Side-chain replacements in a nanobody against MraZ

The target is the transcriptional regulator MraZ from Rhodobacterales: MAVGFAGTYHQKVDGKGRVSVPLKMRRVIEAGDPDWDTEKGGTVHLVFGSHLKGYVQGYTVAQFARLEERILSLKESNPMRDRMQRMILGKSTPLDVDKSGRTILPKEIREKLGVDDAGMDLRYVGLGDRFEVWPAPDYVERVEVEDEAWLAEQGEGFNLLAALAED

The starting nanobody is: QVQLVESGGGLVQAGGSLRLSCAASGFTVSDNNTYWYRQAPGKEREWVAAILSIGGILRYADSVKGRFTISRDNAKNTVYLQMNSLKPEDTAVYYCNVEVANPNDWADEYWGQGTQVTVSA

The two are predicted to dock like this:
Amino acid sequence: MAVGFAGTYHQKVDGKGRVSVPLKMRRVIEAGDPDWDTEKGGTVHLVFGSHLKGYVQGYTVAQFARLEERILSLKESNPMRDRMQRMILGKSTPLDVDKSGRTILPKEIREKLGVDDAGMDLRYVGLGDRFEVWPAPDYVERVEVEDEAWLAEQGEGFNLLAALAED
Amino acid sequence: QVQLVESGGGLVQAGGSLRLSCAASGFTVSDNNTYWYRQAPGKEREWVAAILSIGGILRYADSVKGRFTISRDNAKNTVYLQMNSLKPEDTAVYYCNVEVANPNDWADEYWGQGTQVTVSA
């Protein structure tokens, strides 16, 4: 993976779904979109399948194309192929972003995140080959707290990077 | 303080070449996308070329593809626009543009003052 999302960002979405992608993530989206128009912007793909509980995943055009290729390369006899097609490809939407990264979240995404007329604080999290968008309190409660508990279960001198050697 | 200073413009005959420079200070050019724009008299400013921080990806407007080359020199913190096979319709003020992250992870946009390029028939 040559180019990927990294970092954690805080953004707000208003009650009409208006939101901006943070600049450093917009640069990844721009680089990953062969048809990005410097004046008009381009496209990001959002996935909102039922396997994602109250959050969504985002992909650049190039990242989504690679994910699609991998899913379609599974053998037709693999029962996970149809499930991934429905949950990932079928529950995805291309979303227009302008050159500054501004966009409007469509209804299905607002419903997935629980955005109402008051808007919401969001957490954007870069994970390399994708990013995730969470309601900010849910990310703290479900991800950060759980990661801290998991770390507390590891022994003294635990080295997270050592897992890279296990392949 | 972010600053962009364009240079290298001038008068040239059609078919000639010029190299524009955009010297940057207050930020690192390799960490940011840098764009060249131009504005001819009586026309709107139009995008010409880009060099992206990620992957060093180069992008060009259709009107200049094959004739112009954007590059950067990280040691000099400078972005260049090599313009070959110039045409009278390339006559414009050329501007360097960058977006730099502010502390809130939004973009602050900066422009140079421009350098005049005039291509005579």

The site centres on the target's helical stretch from Leu23 to Ala31, which presents Arg26, Arg27 and Glu30, and extends to a loop carrying Thr38 and Glu39. All structures and binding effects here are computed predictions, not measurements. Numbering is sequential along each chain, with no antibody scheme. Each mutant is made from the best design so far, the baseline, and compared with it.

Replacing tyrosine 35 with tryptophan gives a loss in predicted affinity. In the baseline, this CDR1 tyrosine hydrogen-bonds to target Glu30 and rests against Thr38. Tryptophan is bulkier and lacks the hydroxyl, either of which could matter, but the mutant has no reliable pose to inspect.

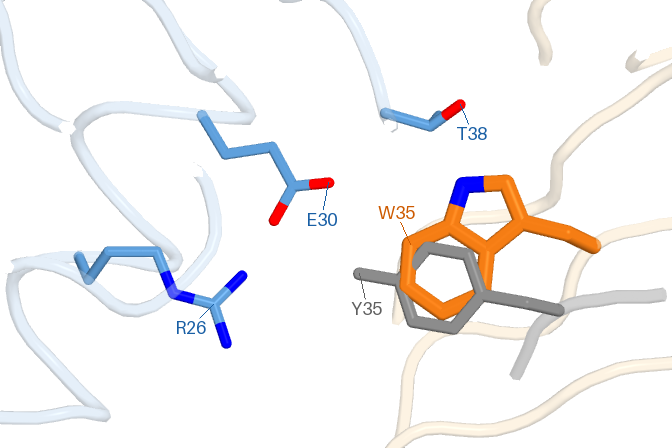
Tyrosine 35 to tryptophan beside target Arg26, Glu30 and Thr38, with the old side chain gray, the new one orange and target residues blue. In every panel, a dashed line is a polar contact in that particular model; the description keeps to bonds found in a majority of the models.

For the glutamate 99 to threonine mutant, predicted affinity declines sharply. Glu99 in CDR3 forms a salt bridge with target Arg26 and a backbone hydrogen bond to Arg27. The mutant cannot be placed with confidence; a short, branched side chain may be unable to fill the same space.

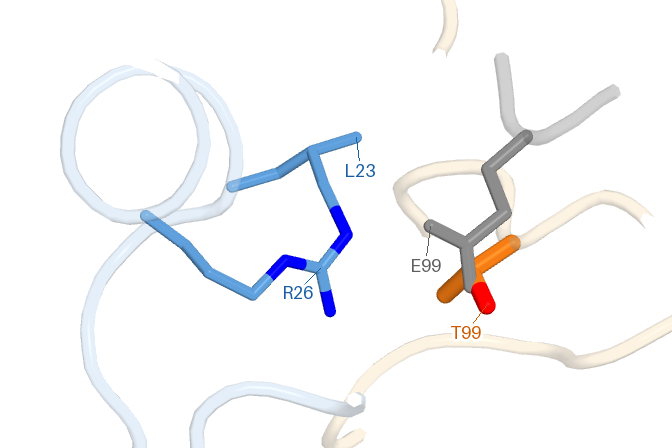
Glutamate 99 to threonine, with target Leu23 and Arg26.

With isoleucine 54 to proline, arginine 59 to asparagine and aspartate 105 to alanine, modelled binding is badly impaired. In CDR2, Ile54 covers target Val3, Arg27, Val28 and Ala31, while Arg59 hydrogen-bonds to the backbone of target Glu30 and Asp33. Asp105 in CDR3 meets target Tyr9 and pairs backbones with Leu23. No dependable pose emerges, and the blame cannot be divided.

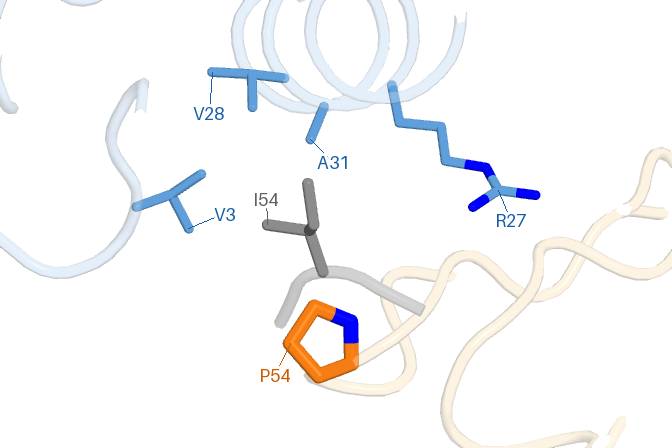
Isoleucine 54 to proline, laid onto the earlier design's pose near target Val3, Arg27, Val28 and Ala31.

Asparagine 32 to tyrosine brings a large predicted loss. This CDR1 asparagine hydrogen-bonds to target Arg27. A large ring probably cannot reproduce that short polar contact, though the mutant's placement is too uncertain to tell.

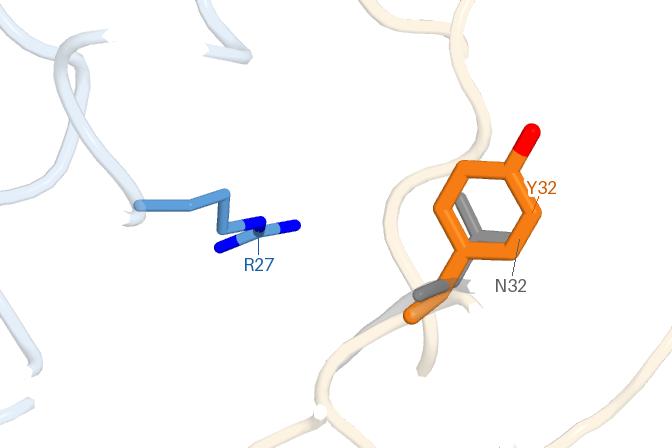
Asparagine 32 to tyrosine beside target Arg27.

For tyrosine 35 to serine, isoleucine 57 to leucine and arginine 59 to glutamine together, computed affinity falls steeply. This shortens the binder side chains that reach target Glu30 and Asp33, and reshapes Ile57 in CDR2, which lies on target Ala31. The complex is poorly defined, so any of them could be responsible.

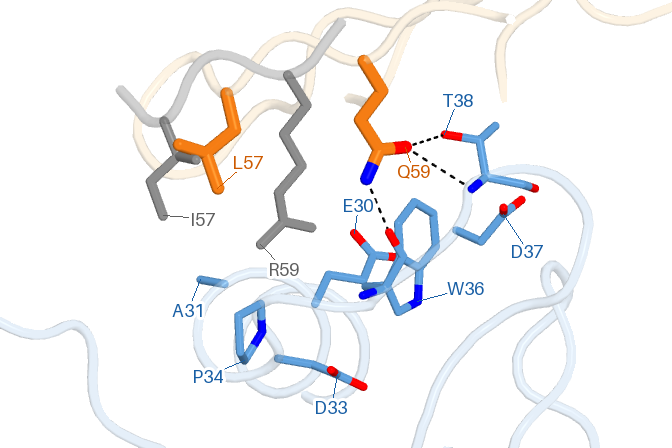
Arginine 59 to glutamine and isoleucine 57 to leucine, near target Glu30, Ala31, Asp33 and neighbouring loop residues.

Predicted binding is severely impaired by serine 53 to proline, isoleucine 54 to valine and glutamate 99 to aspartate. Ser53 only grazes target Arg27, but proline could distort CDR2, and aspartate has less reach toward target Arg26. Without a trustworthy pose, both remain guesses. The starting design is still the baseline.

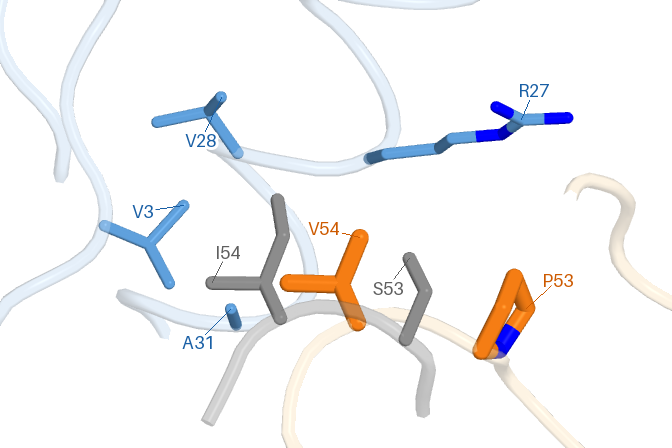
Isoleucine 54 to valine and serine 53 to proline, with target Val3, Arg27, Val28 and Ala31.

Isoleucine 54 to valine alone yields a predicted gain and becomes the baseline. Valine gives up target Val3 but stays against Arg27, Val28 and Ala31, and binder Arg59 adds a hydrogen bond to the backbone of target Ala31. The smaller side chain may let CDR2 settle better on the helix. It also points suspicion at the other replacements in the preceding mutant.

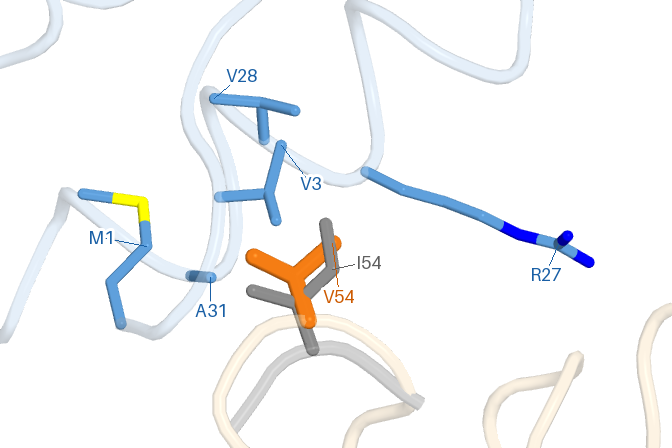
Isoleucine 54 to valine among target Met1, Val3, Arg27, Val28 and Ala31.

For tyrosine 35 to serine alone, expected affinity declines. The hydrogen bond to target Glu30 and the contact with Thr38 disappear, and serine finds no lasting partner. A hydroxyl is apparently of little use without the ring that carries it across the gap.

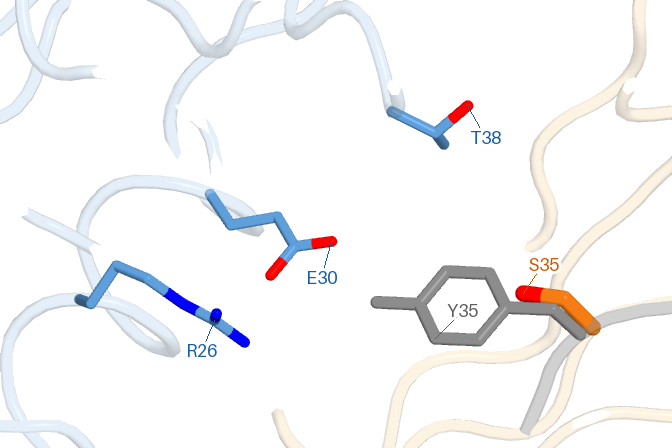
Tyrosine 35 to serine, with target Arg26, Glu30 and Thr38.

Modelled binding is greatly impaired under aspartate 31 to asparagine, tyrosine 35 to tryptophan and leucine 52 to phenylalanine. Asp31 in CDR1 bonds through its backbone to target Arg27, and Leu52 in CDR2 sits on target Glu30 and Ala31. Larger rings may crowd that spot, but no convincing pose confirms it.

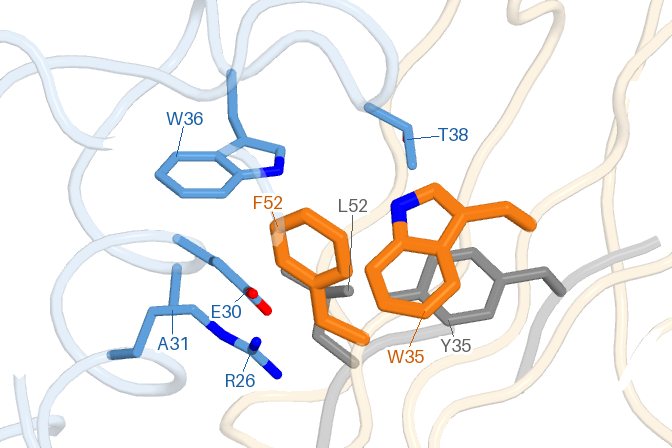
Leucine 52 to phenylalanine and tyrosine 35 to tryptophan, near target Arg26, Glu30, Ala31, Trp36 and Thr38.

Tyrosine 35 to phenylalanine, valine 100 to isoleucine and alanine 107 to serine give a large predicted loss, with no settled pose. Phenylalanine lacks the hydroxyl for target Glu30. In CDR3, Val100 only brushes target Arg27, while serine makes the contact with target Leu23 more polar. These effects cannot be separated.

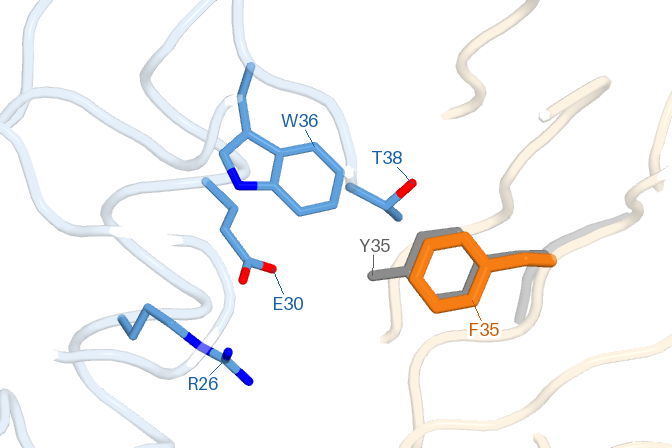
Tyrosine 35 to phenylalanine, with target Arg26, Glu30, Trp36 and Thr38.

For alanine 101 to glutamate, predicted affinity holds steady. The CDR3 alanine hardly reaches the target, whereas glutamate lies against target Leu23 and forms a salt bridge with Lys24. However, binder Glu99 now sits near target Glu30, and repulsion may cancel the benefit. The baseline is unchanged.

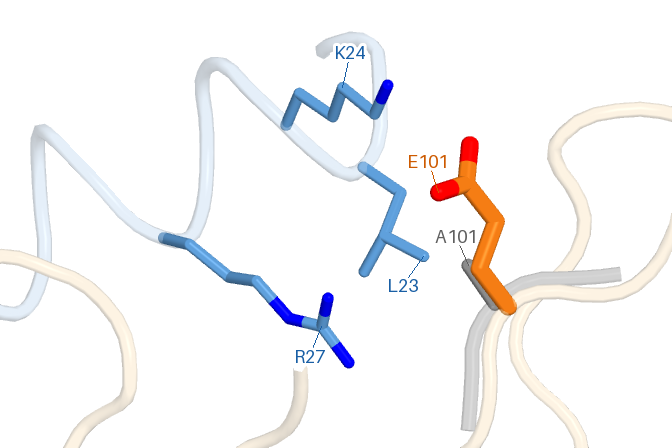
Alanine 101 to glutamate beside target Leu23, Lys24 and Arg27.

Computed binding is greatly improved by tryptophan 106 to leucine, which is carried forward. The CDR3 tryptophan only skims target Ser20 and Leu23. Leucine fits against Gln11 on a target strand, and binder Asn104 gains a backbone hydrogen bond to the same residue, although Arg59 loses its bond to target Ala31. Shedding bulk plausibly lets the loop approach the strand.

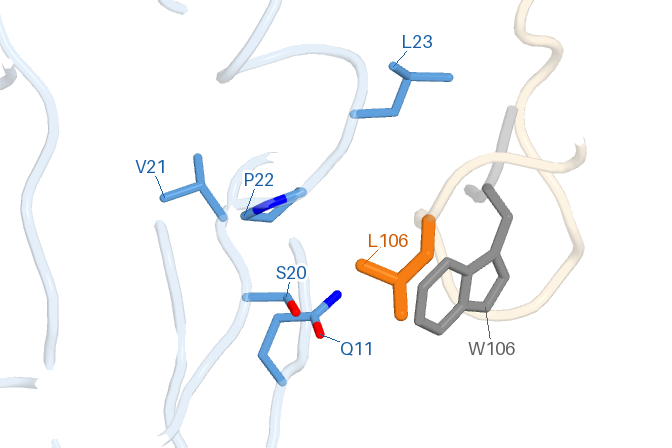
Tryptophan 106 to leucine, with target Gln11 and Ser20 through Leu23.

Asparagine 33 to leucine causes a large loss in predicted affinity. Asn33 in CDR1 hydrogen-bonds to target Glu30. Leucine is similar in size but has no side-chain donor, which suggests that polarity matters here, though the mutant's binding geometry is unresolved.

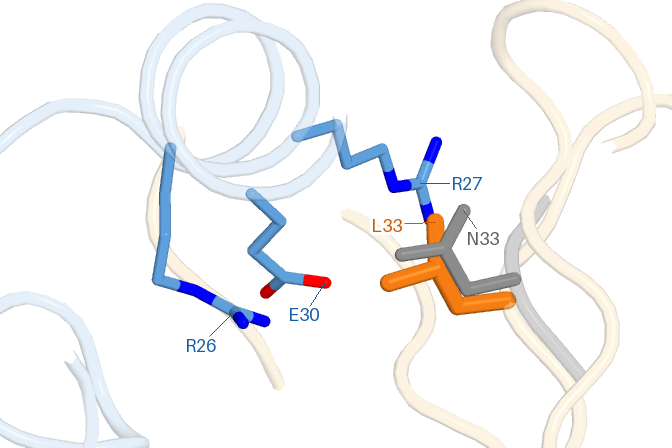
Asparagine 33 to leucine near target Arg26, Arg27 and Glu30.

For aspartate 31 to arginine, modelled affinity stays about level, and the baseline stands. Both residues bond to target Arg27 through their backbone, which probably explains why even a charge reversal is tolerated.

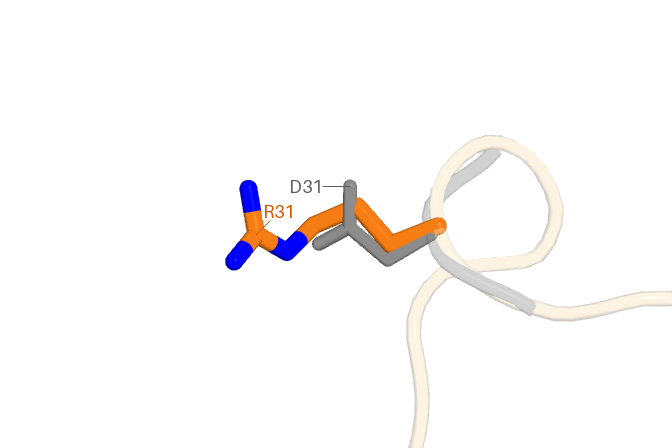
Aspartate 31 to arginine, with no target residue close enough to draw.

Predicted binding is strongly impaired by alanine 101 to phenylalanine. Alanine lies at the fringe of target Leu23, Lys24 and Arg27, and the ring makes fuller contact with Leu23 and Lys24. These contacts do not explain the loss, but they show that touching more surface is no guarantee.

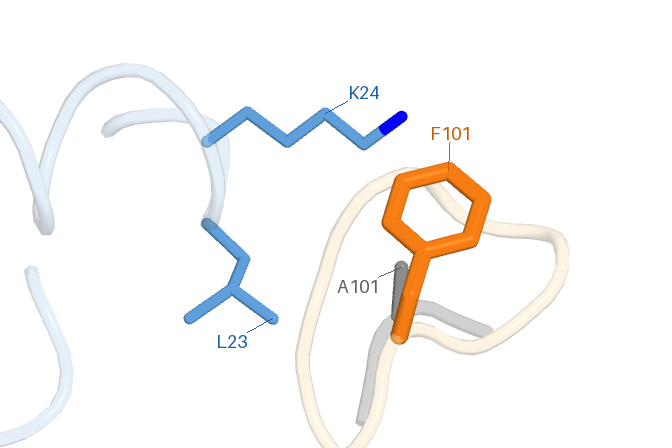
Alanine 101 to phenylalanine beside target Leu23 and Lys24.

Serine 53 to valine, glycine 56 to aspartate and alanine 101 to glutamate give a predicted gain, and all enter the baseline. In CDR2, Val53 still only grazes target Arg27, and position 56 still has no steady partner. Glu101 forms a salt bridge with target Lys24. Binder Tyr35 adds a hydrogen bond to target Arg26 and leans on Glu30, while binder Arg59 regains target Ala31. The salt bridge is a tempting explanation, but Glu101 alone was neutral on an earlier baseline, so the credit stays with the group.

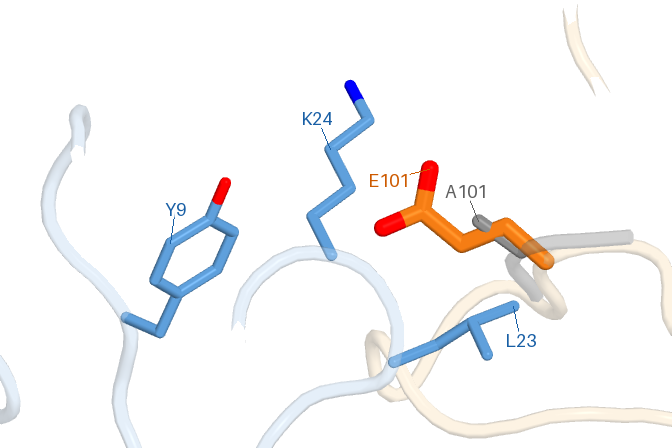
Alanine 101 to glutamate, with target Tyr9, Leu23 and Lys24.

For aspartate 31 to threonine, expected affinity is essentially unchanged. The backbone bond to target Arg27 survives and threonine touches target Met1, while binder Tyr35 loses its bond to target Arg26. The replacement is not kept.

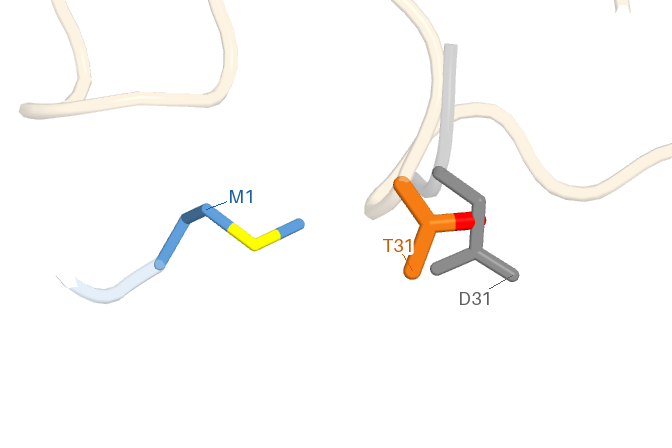
Aspartate 31 to threonine beside target Met1.

Predicted binding is preserved under glutamate 99 to methionine. The links to target Arg26 and Arg27 go, but methionine lies against target Lys99, and binder Val53 picks up target Met1. The salt bridge thus looks dispensable on this baseline, perhaps because a long side chain can find other contacts. Glu99 stays.

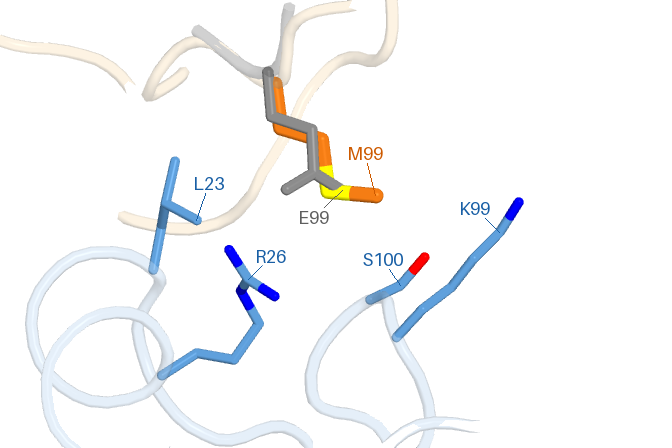
Glutamate 99 to methionine, with target Leu23, Arg26, Lys99 and Ser100.

The best design overall carries Val53, Val54, Asp56, Glu101 and Leu106. It has a confidently modelled interface and is predicted to bind far better than the start: QVQLVESGGGLVQAGGSLRLSCAASGFTVSDNNTYWYRQAPGKEREWVAAILVVGDILRYADSVKGRFTISRDNAKNTVYLQMNSLKPEDTAVYYCNVEVENPNDLADEYWGQGTQVTVSA

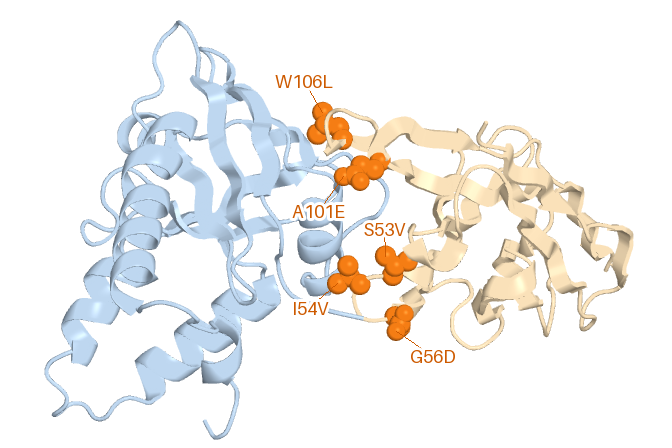
The whole final complex, with the target pale blue, the binder pale orange and side chains that differ from the start as orange spheres.

The predictions favor a polar CDR1 facing the target helix: Asn32 for target Arg27, and Asn33 and Tyr35 for target Glu30. Binder position 31 works through its backbone and accepts varied side chains. In CDR2 they favor modest aliphatic residues around target Ala31, namely Leu52, Val54 and Ile57, with Arg59 reaching the target backbone, although only position 54 is varied alone. Framework Tyr37 and Trp47, which are never varied, cover target Glu39 and Thr38.

In CDR3, the predictions favor a long side chain at 99, either glutamate or methionine, and leucine over tryptophan at 106, beside target Gln11. Binder Asp105 and Ala107 hold target Leu23, and glutamate at 101 suits target Lys24, though it shows no benefit alone. The replacements to avoid are aromatic rings at binder positions 32 and 101, leucine at 33, tryptophan or serine at 35, and threonine at 99. Prolines in CDR2 are also suspect, with the caveat that they appear only alongside other changes.